# Redesigning an antibody Fv against a Clostridium metallo-endopeptidase

The starting design was an antibody Fv modelled against an ImmA/IrrE family metallo-endopeptidase from Clostridium, lying across a patch of helices, loops and a strand.

Target sequence: MYIENYVKKSINKLIKKYDTDDMIDIVYNNKNLCIYFCKLTKNLNGYYKYLSPKQQLLVVNENLSKQGKQCALFHEYGHCLLKHKGKTFSNSISGAYTKEEYEADMVSAYMFIVHNSIDNERINEIVLPPRVMYLVCKFLK

Starting Fv: VH: QVQLQQPGAELVKPGASVKLSCKASGYNFTVYYMHWVKQRPGHGLEWIGEILADDGKTNYNEKIQKKATLTADKSSSTAFMQLSSLTSEDSAVYYCARGHPRGELTVWGAGTTVTVSS VL: DILLTQSPAILSVSPGERVSFSCRASQSIEEQVHWYQQRTNGSPRLLIKYAHFPTSGIPSRFSGSGSGTDFTLSINSVESEDIANYYCQQSQQYPITFGSGTKLEIK

Predicted complex (target, then binder):
Amino acid sequence: MYIENYVKKSINKLIKKYDTDDMIDIVYNNKNLCIYFCKLTKNLNGYYKYLSPKQQLLVVNENLSKQGKQCALFHEYGHCLLKHKGKTFSNSISGAYTKEEYEADMVSAYMFIVHNSIDNERINEIVLPPRVMYLVCKFLK
Amino acid sequence: QVQLQQPGAELVKPGASVKLSCKASGYNFTVYYMHWVKQRPGHGLEWIGEILADDGKTNYNEKIQKKATLTADKSSSTAFMQLSSLTSEDSAVYYCARGHPRGELTVWGAGTTVTVSS
Amino acid sequence: DILLTQSPAILSVSPGERVSFSCRASQSIEEQVHWYQQRTNGSPRLLIKYAHFPTSGIPSRFSGSGSGTDFTLSINSVESEDIANYYCQQSQQYPITFGSGTKLEIK
Repeated sequence: MYIENYVKKSINKLIKKYDTDDMIDIVYNNKNLCIYFCKLTKNLNGYYKYLSPKQQLLVVNENLSKQGKQCALFHEYGHCLLKHKGKTFSNSISGAYTKEEYEADMVSAYMFIVHNSIDNERINEIVLPPRVMYLVCKFLK
Repeated sequence: QVQLQQPGAELVKPGASVKLSCKASGYNFTVYYMHWVKQRPGHGLEWIGEILADDGKTNYNEKIQKKATLTADKSSSTAFMQLSSLTSEDSAVYYCARGHPRGELTVWGAGTTVTVSS
Repeated sequence: DILLTQSPAILSVSPGERVSFSCRASQSIEEQVHWYQQRTNGSPRLLIKYAHFPTSGIPSRFSGSGSGTDFTLSINSVESEDIANYYCQQSQQYPITFGSGTKLEIK
């Protein structure tokens, strides 16, 4: 409940600040992010690495679907938004479901809903990772 | 609905100046850059420059002979481009476009056709 | 300045065919490429931003890919309303530059 409301409030502040509900624009407004698309293994959707306040790495797997790329972009941005500075490449590869990964999925779910104007009537139109899909349903209840 | 309104046409004589307007509506005029793009018949799109209405900061295409001066009026939500010392090479359609600081041009005006002739 | 080379200058295809537009940058621009459609007598319209992301309201038949120097816009089943000029644009560095364009024709 607390993190869910914190994520909503944080994103809504950015919507107001930048006068947009386009979540891709919100991500790209952050000039401290170096964003790349690379062919990664099929078990890795992306990763985030904090190098310095002005150089933060965000990588998305180029082989993902259109919705998968959005979801992965928003997930890795979630680490930046929530200041997950200890996030490493090895955490992403191991597949461990940490508190930080749960929080990043929460950001991804909410940003996806806002970006695509998802409601209960449109939920069948989306194919996302099961963990993110669960959170999308939770936000829409 | 975001809209950028430009006059349709301007006819000017060689050597004269013209001030083109771009009136914005439907969004916060001060948050976005306003870009200006030239398109000559038979030529592609050429970026002229940009202005941020909040502080008047501009960036110009240094590769083009500087003919343009960009200004903005916050109170009227209107961006302006003054073109000076016009020649036939300046006959073109001039677009205003709202842009992100990383430069994708999300909303375009209909363009003003400038014709320079004696 | 970053040169964007679009090839070919003209694409002629039949309705329903898949078509791909090429944009090549003279140096790496990461994913800072945007694609525009311009119909005859119309203004440019943003289709794809940051190489991969469609704008709101763009038909699902449009997609984009690429990173670094080689970028592609694709239409998986061309319709008659897609007749237009298509431009790529980079925003990695000033000055902002556009490709020369590719005209799509339906035969």

The prefixes H: and L: mark the binder's heavy and light chains, unprefixed residues belong to the target, and numbering is sequential along each chain. All structures came from a model, and effects on binding were computed from them, not measured.

CDR-H1 lay against Y18 and D19, and CDR-H3 against the helix bearing D25, Y28 and N29. The light chain covered I24, Y28 and F37, while framework residue L:K49 formed salt bridges with D22 and D25. Each step altered the template, meaning the best design so far.

## Step 1: H:R102S

H:R102S, in CDR-H3, gave a large predicted loss. The arginine had rested against Y28 and hydrogen-bonded to its backbone. Serine is probably too short to do the same, and the variant could not be placed reliably.

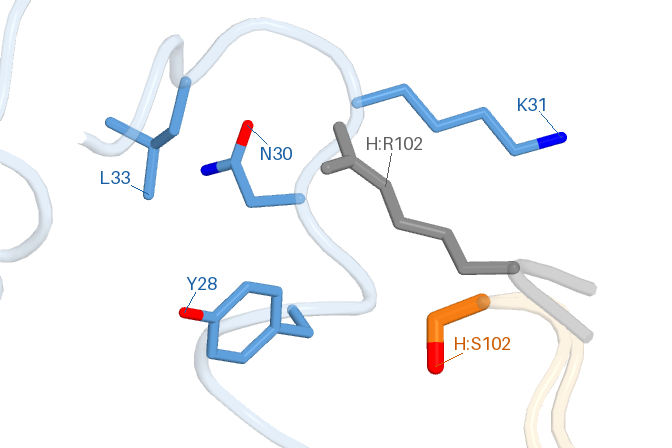
H:R102S overlaid on the template's pose near Y28, N30, K31 and L33, with the old side chain gray, the new one orange and target residues blue. Here and below, any dashes link polar atoms that lie close in one sampled model; the discussion ignores those that don't recur across predictions.

## Step 2: H:V31Q/L:E30F

With H:V31Q/L:E30F, the Fv was much less likely to bind, by the model. H:V31 had packed against Y18, while L:E30 only grazed Y36. No dependable pose emerged, and the effects of the polar glutamine and bulky phenylalanine could not be separated.

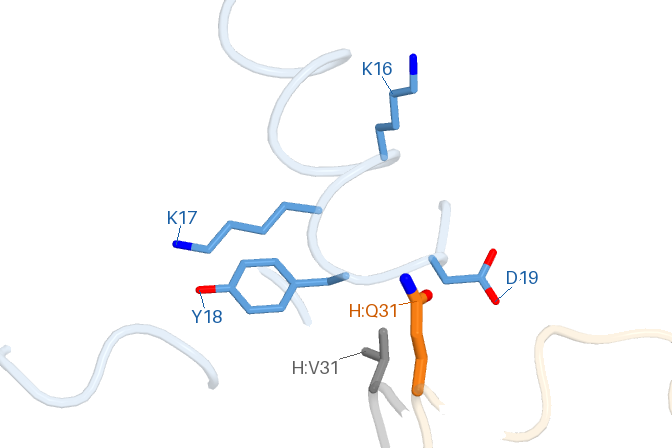
H:V31Q beside K17, Y18 and D19.

## Step 3: H:H100G/L:H52Q

H:H100G/L:H52Q brought a predicted gain and became the template. L:Q52 preserved the histidine's packing against F37 and hydrogen bond to K69. Glycine gave up the contacts of H:H100 with D25, Y28 and N29, but neighbouring H:P101 now settled against D25 and N29. Elsewhere, H:Y32 lost its bond to the D19 backbone, and L:F53 drew away from K69 and Q70. Glycine may have let CDR-H3 reseat itself, although neither substitution was tested alone.

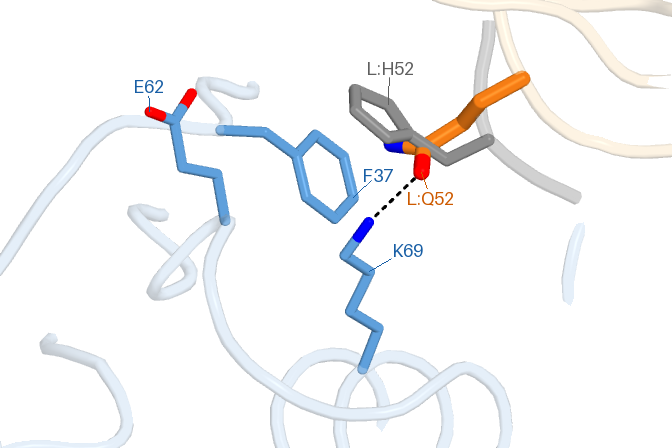
L:H52Q with F37, E62 and K69.

## Step 4: L:Y50R

L:Y50R, in CDR-L2, was expected to reduce affinity sharply. The tyrosine ring had lain against I24 and Y28, a largely nonpolar surface that presumably suited a flexible, charged arginine poorly. The model found no convincing placement.

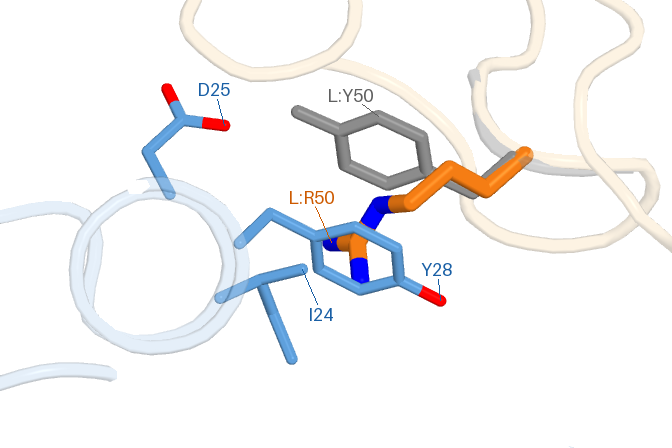
L:Y50R laid onto the template's pose near I24, D25 and Y28.

## Step 5: H:N28T/L:Q52E

H:N28T/L:Q52E produced a predicted loss. In CDR-H1, threonine kept the contacts with D19 and added a hydrogen bond to it. L:E52 formed a salt bridge with K69 but left F37, and H:R102 lost its packing against K31. The new polar contacts may not have repaid the cost of shedding water.

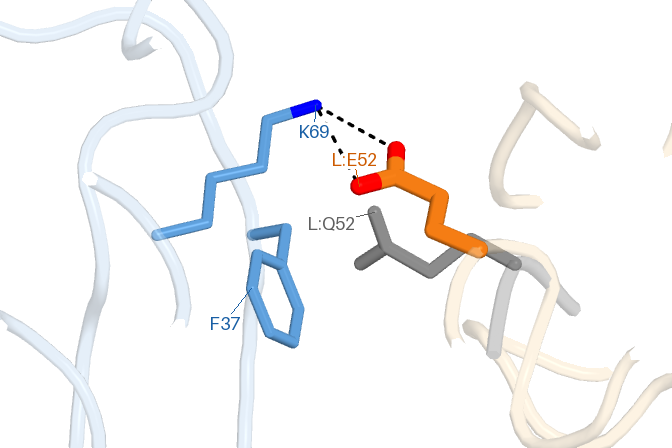
L:Q52E beside F37 and K69.

## Step 6: H:P101R/H:R102F

The pair H:P101R/H:R102F caused a large predicted loss. Proline had fitted against D25, Y28 and N29, while H:R102 in this template hydrogen-bonded to the backbone of Y28, N30 and L33. A phenylalanine side chain cannot donate such bonds, which may explain the uncertain pose, though replacing proline could also have contributed.

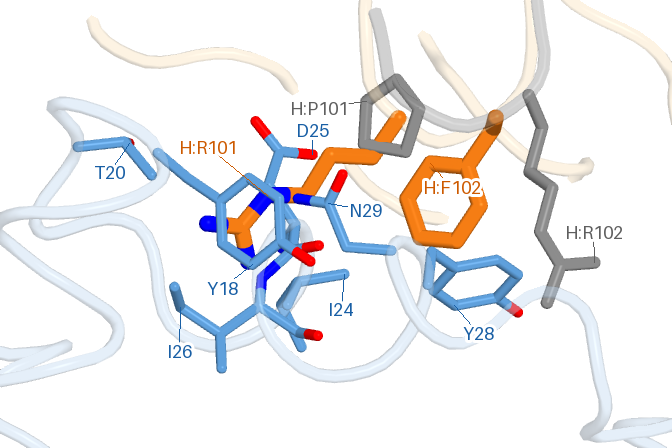
H:P101R/H:R102F superimposed on the template's pose near D25, Y28 and N29.

## Step 7: L:Y50L/L:F53M

L:Y50L/L:F53M made binding far less likely, by the model. L:Y50 had covered I24 and Y28, and L:F53 had covered I24 and F37. Both replacements were hydrophobic, yet no reliable pose resulted, suggesting that a broad, flat ring mattered at one or both positions.

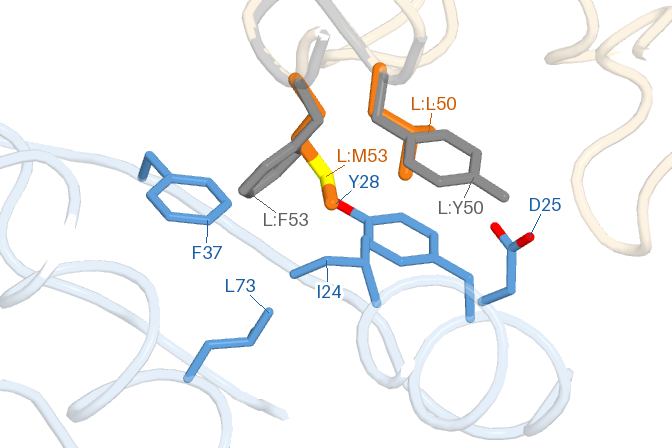
L:Y50L/L:F53M overlaid on the template's pose near I24, Y28 and F37.

## Step 8: H:P101Y

H:P101Y was expected to enhance affinity and was carried forward. Proline had touched D25, Y28 and N29, with a backbone hydrogen bond to K31. Tyrosine instead lay against N29 and K31, its backbone bonding to N29. Its ring may have offered these side chains a broader surface, outweighing the packing lost between H:R102 and K31 and between L:Q52 and F37.

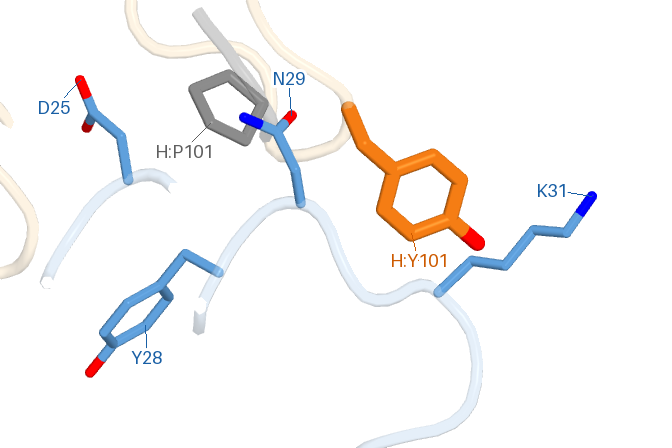
H:P101Y with D25, Y28, N29 and K31.

## Step 9: H:T106S/L:E30I

With H:T106S/L:E30I, the Fv was more likely to bind, by the model, and both substitutions entered the template. Neither H:T106 nor H:S106 made lasting contact with the target. In CDR-L1, isoleucine leaned on Y36 as glutamate had, plausibly giving the ring a better, nonpolar partner, though its effect was not isolated. L:Y50 also gained a hydrogen bond to D25, while L:K49 lost contact with I24.

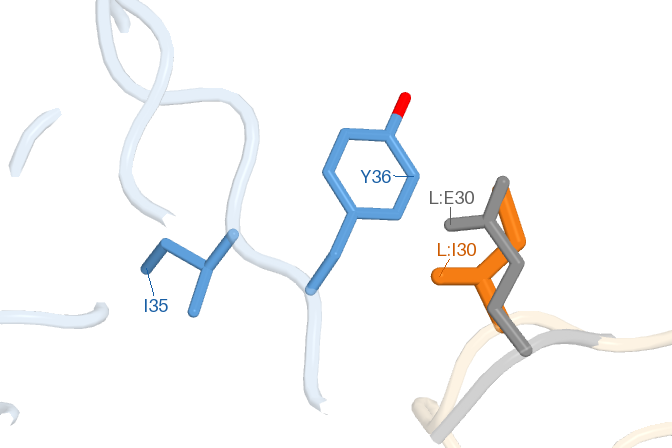
L:E30I beside I35 and Y36.

## Step 10: H:R102T

H:R102T led to a large predicted loss. Threonine still touched Y28, but the hydrogen bonds to the backbone of Y28, N30 and L33 disappeared. Together with the serine and phenylalanine variants, this suggested that arginine's reach and hydrogen-bond donors mattered more than packing alone.

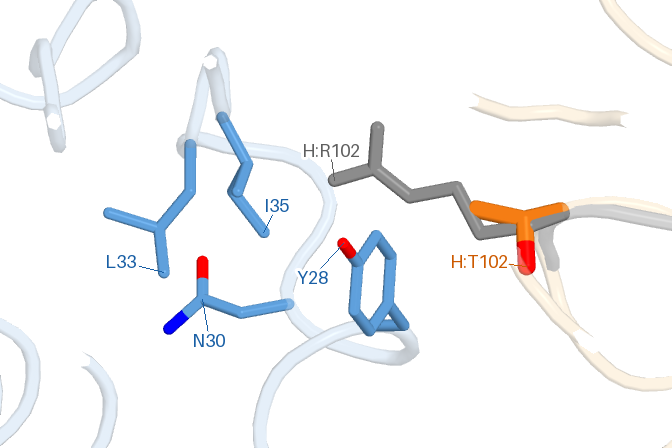
H:R102T with Y28, N30, L33 and I35.

## Step 11: H:E104G/L:Q52E

H:E104G/L:Q52E was expected to reduce affinity greatly. Glycine removed a negative charge near D25, and L:E52 replaced a hydrogen bond to K69 with a salt bridge, both seemingly favorable. However, L:Y50 lost its bond to D25 and L:F53 its contact with Y28. A shifted CDR-L2 or a looser CDR-H3 may have outweighed the electrostatics.

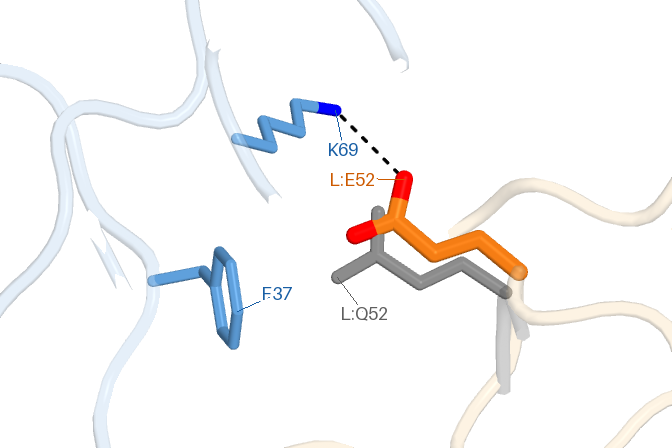
L:Q52E near F37 and K69.

## Step 12: H:Y101D

H:Y101D left the Fv less likely to bind, by the model. Aspartate retained the backbone bond to N29 and the packing against N29 and K31, so the contacts did not explain the result. The smaller side chain may simply have covered less surface.

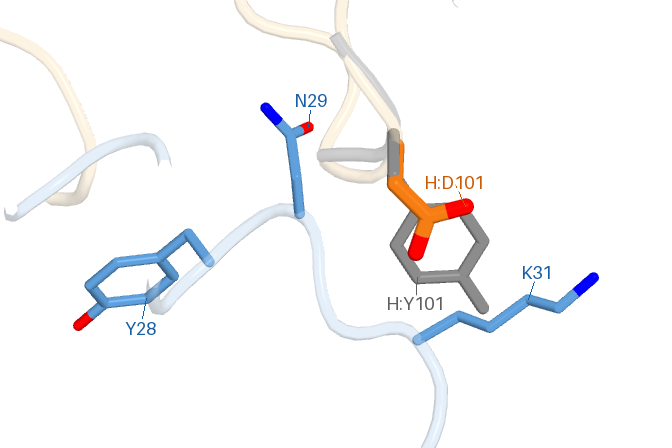
H:Y101D beside Y28, N29 and K31.

## Step 13: H:Y27F/L:Q52E

For H:Y27F/L:Q52E, the outcome was a predicted loss. H:F27, like the tyrosine, only brushed D19. L:E52 again paired with K69, and again the L:Y50 bond to D25 and the L:F53 contact with Y28 vanished. This repetition of step 11 implicated the shared glutamate without proving it responsible.

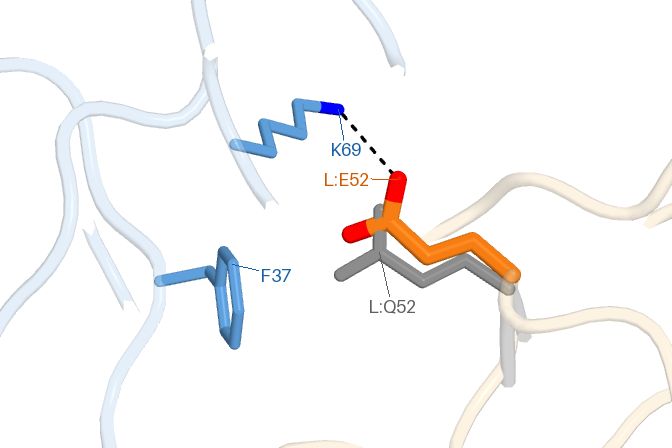
L:Q52E with target residues F37 and K69.

## Step 14: H:Y32H/L:Q52E

H:Y32H/L:Q52E gave a steep predicted loss. H:Y32 had rested on Y18 and hydrogen-bonded to its backbone, while L:Q52 bonded to K69. The shorter histidine might not have reached that backbone, but with two substitutions and no trustworthy pose, the cause remained open.

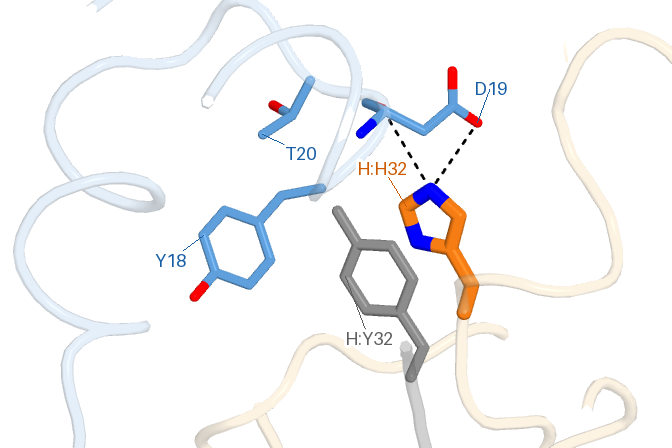
H:Y32H near Y18, D19 and T20.

## Step 15: H:V31Q/H:E104Y

H:V31Q/H:E104Y made the Fv much less likely to bind, by the model. Valine had packed against K17 and Y18, and H:E104 had sat near the like-charged D25. The variant could not be positioned with confidence. As in step 11, any relief of repulsion was apparently insufficient.

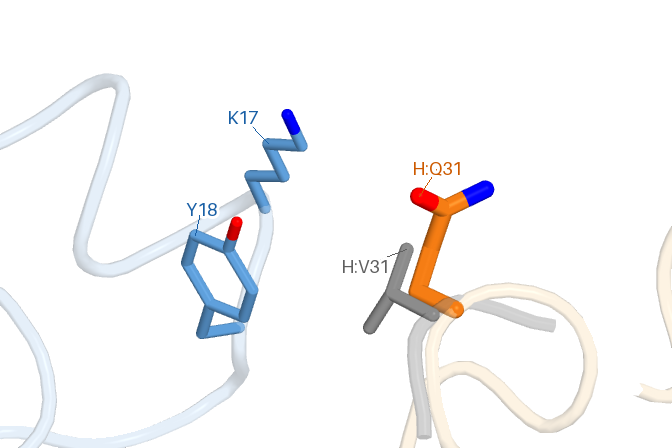
H:V31Q laid onto the template's pose beside K17 and Y18.

## Step 16: H:V31L/L:Y50V

H:V31L/L:Y50V was expected to reduce affinity severely. Leucine added bulk where H:V31 had met K17 and Y18. L:V50 lacked both the ring that had covered I24 and Y28 and a hydroxyl to offer D25. Either change could have accounted for the absence of a reliable pose.

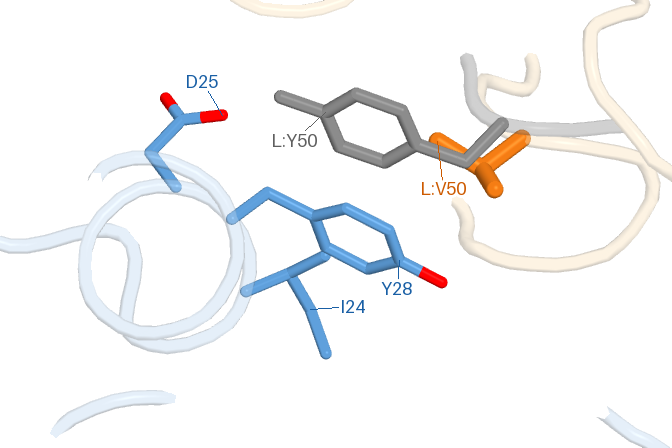
L:Y50V with I24, D25 and Y28.

## Step 17: H:V31Y

H:V31Y resulted in a predicted loss. Tyrosine touched K17 and Y18 just as valine had, so the contacts offered no explanation. Every replacement tried here was larger than valine, hinting that a compact side chain fitted best.

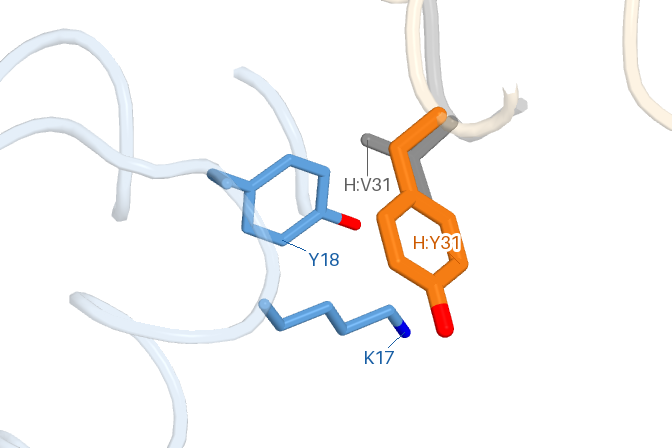
H:V31Y beside K17 and Y18.

## The final design and what the target favors

The best design was the template from step 9, carrying H:H100G/H:P101Y/H:T106S/L:E30I/L:H52Q. By the model, it was far more likely to bind than the starting Fv, and its interface was predicted with confidence.

Final Fv: VH: QVQLQQPGAELVKPGASVKLSCKASGYNFTVYYMHWVKQRPGHGLEWIGEILADDGKTNYNEKIQKKATLTADKSSSTAFMQLSSLTSEDSAVYYCARGGYRGELSVWGAGTTVTVSS VL: DILLTQSPAILSVSPGERVSFSCRASQSIIEQVHWYQQRTNGSPRLLIKYAQFPTSGIPSRFSGSGSGTDFTLSINSVESEDIANYYCQQSQQYPITFGSGTKLEIK

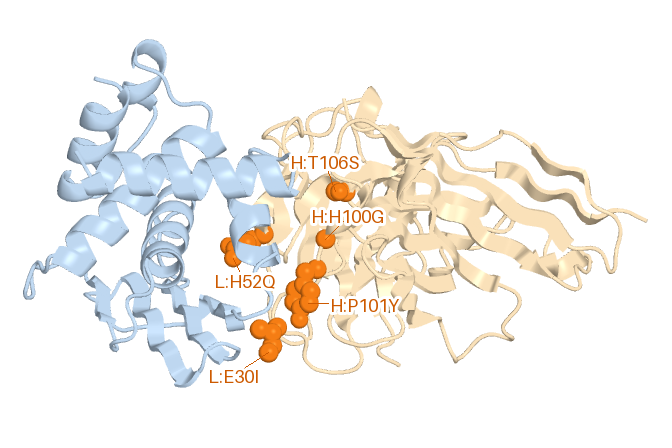
The final complex, with the target pale blue, the binder pale orange and side chains that differ from the start as orange spheres.

The predictions favored a binder that held Y28 with both chains. This called for arginine at H:102, reaching the backbone of Y28, N30 and L33, and aromatic rings over I24, Y28 and F37, supplied by L:Y50 and probably L:F53. Tyrosine was preferred at H:101, against N29 and K31. Near K17 and Y18, the model favored compact valine at H:31 and, less certainly, tyrosine at H:32. The salt bridges from L:K49 to D22 and D25 persisted but were never tested.

Glycine at H:100, serine at H:106, isoleucine at L:30 and neutral glutamine at L:52 were supported only in pairs. The predictions argued against replacing H:R102, removing the CDR-L2 rings or enlarging H:V31. They also discouraged designing by charge alone: every variant that gave K69 a glutamate partner at L:52, or removed H:E104 from beside D25, showed a predicted loss, although each carried a second substitution.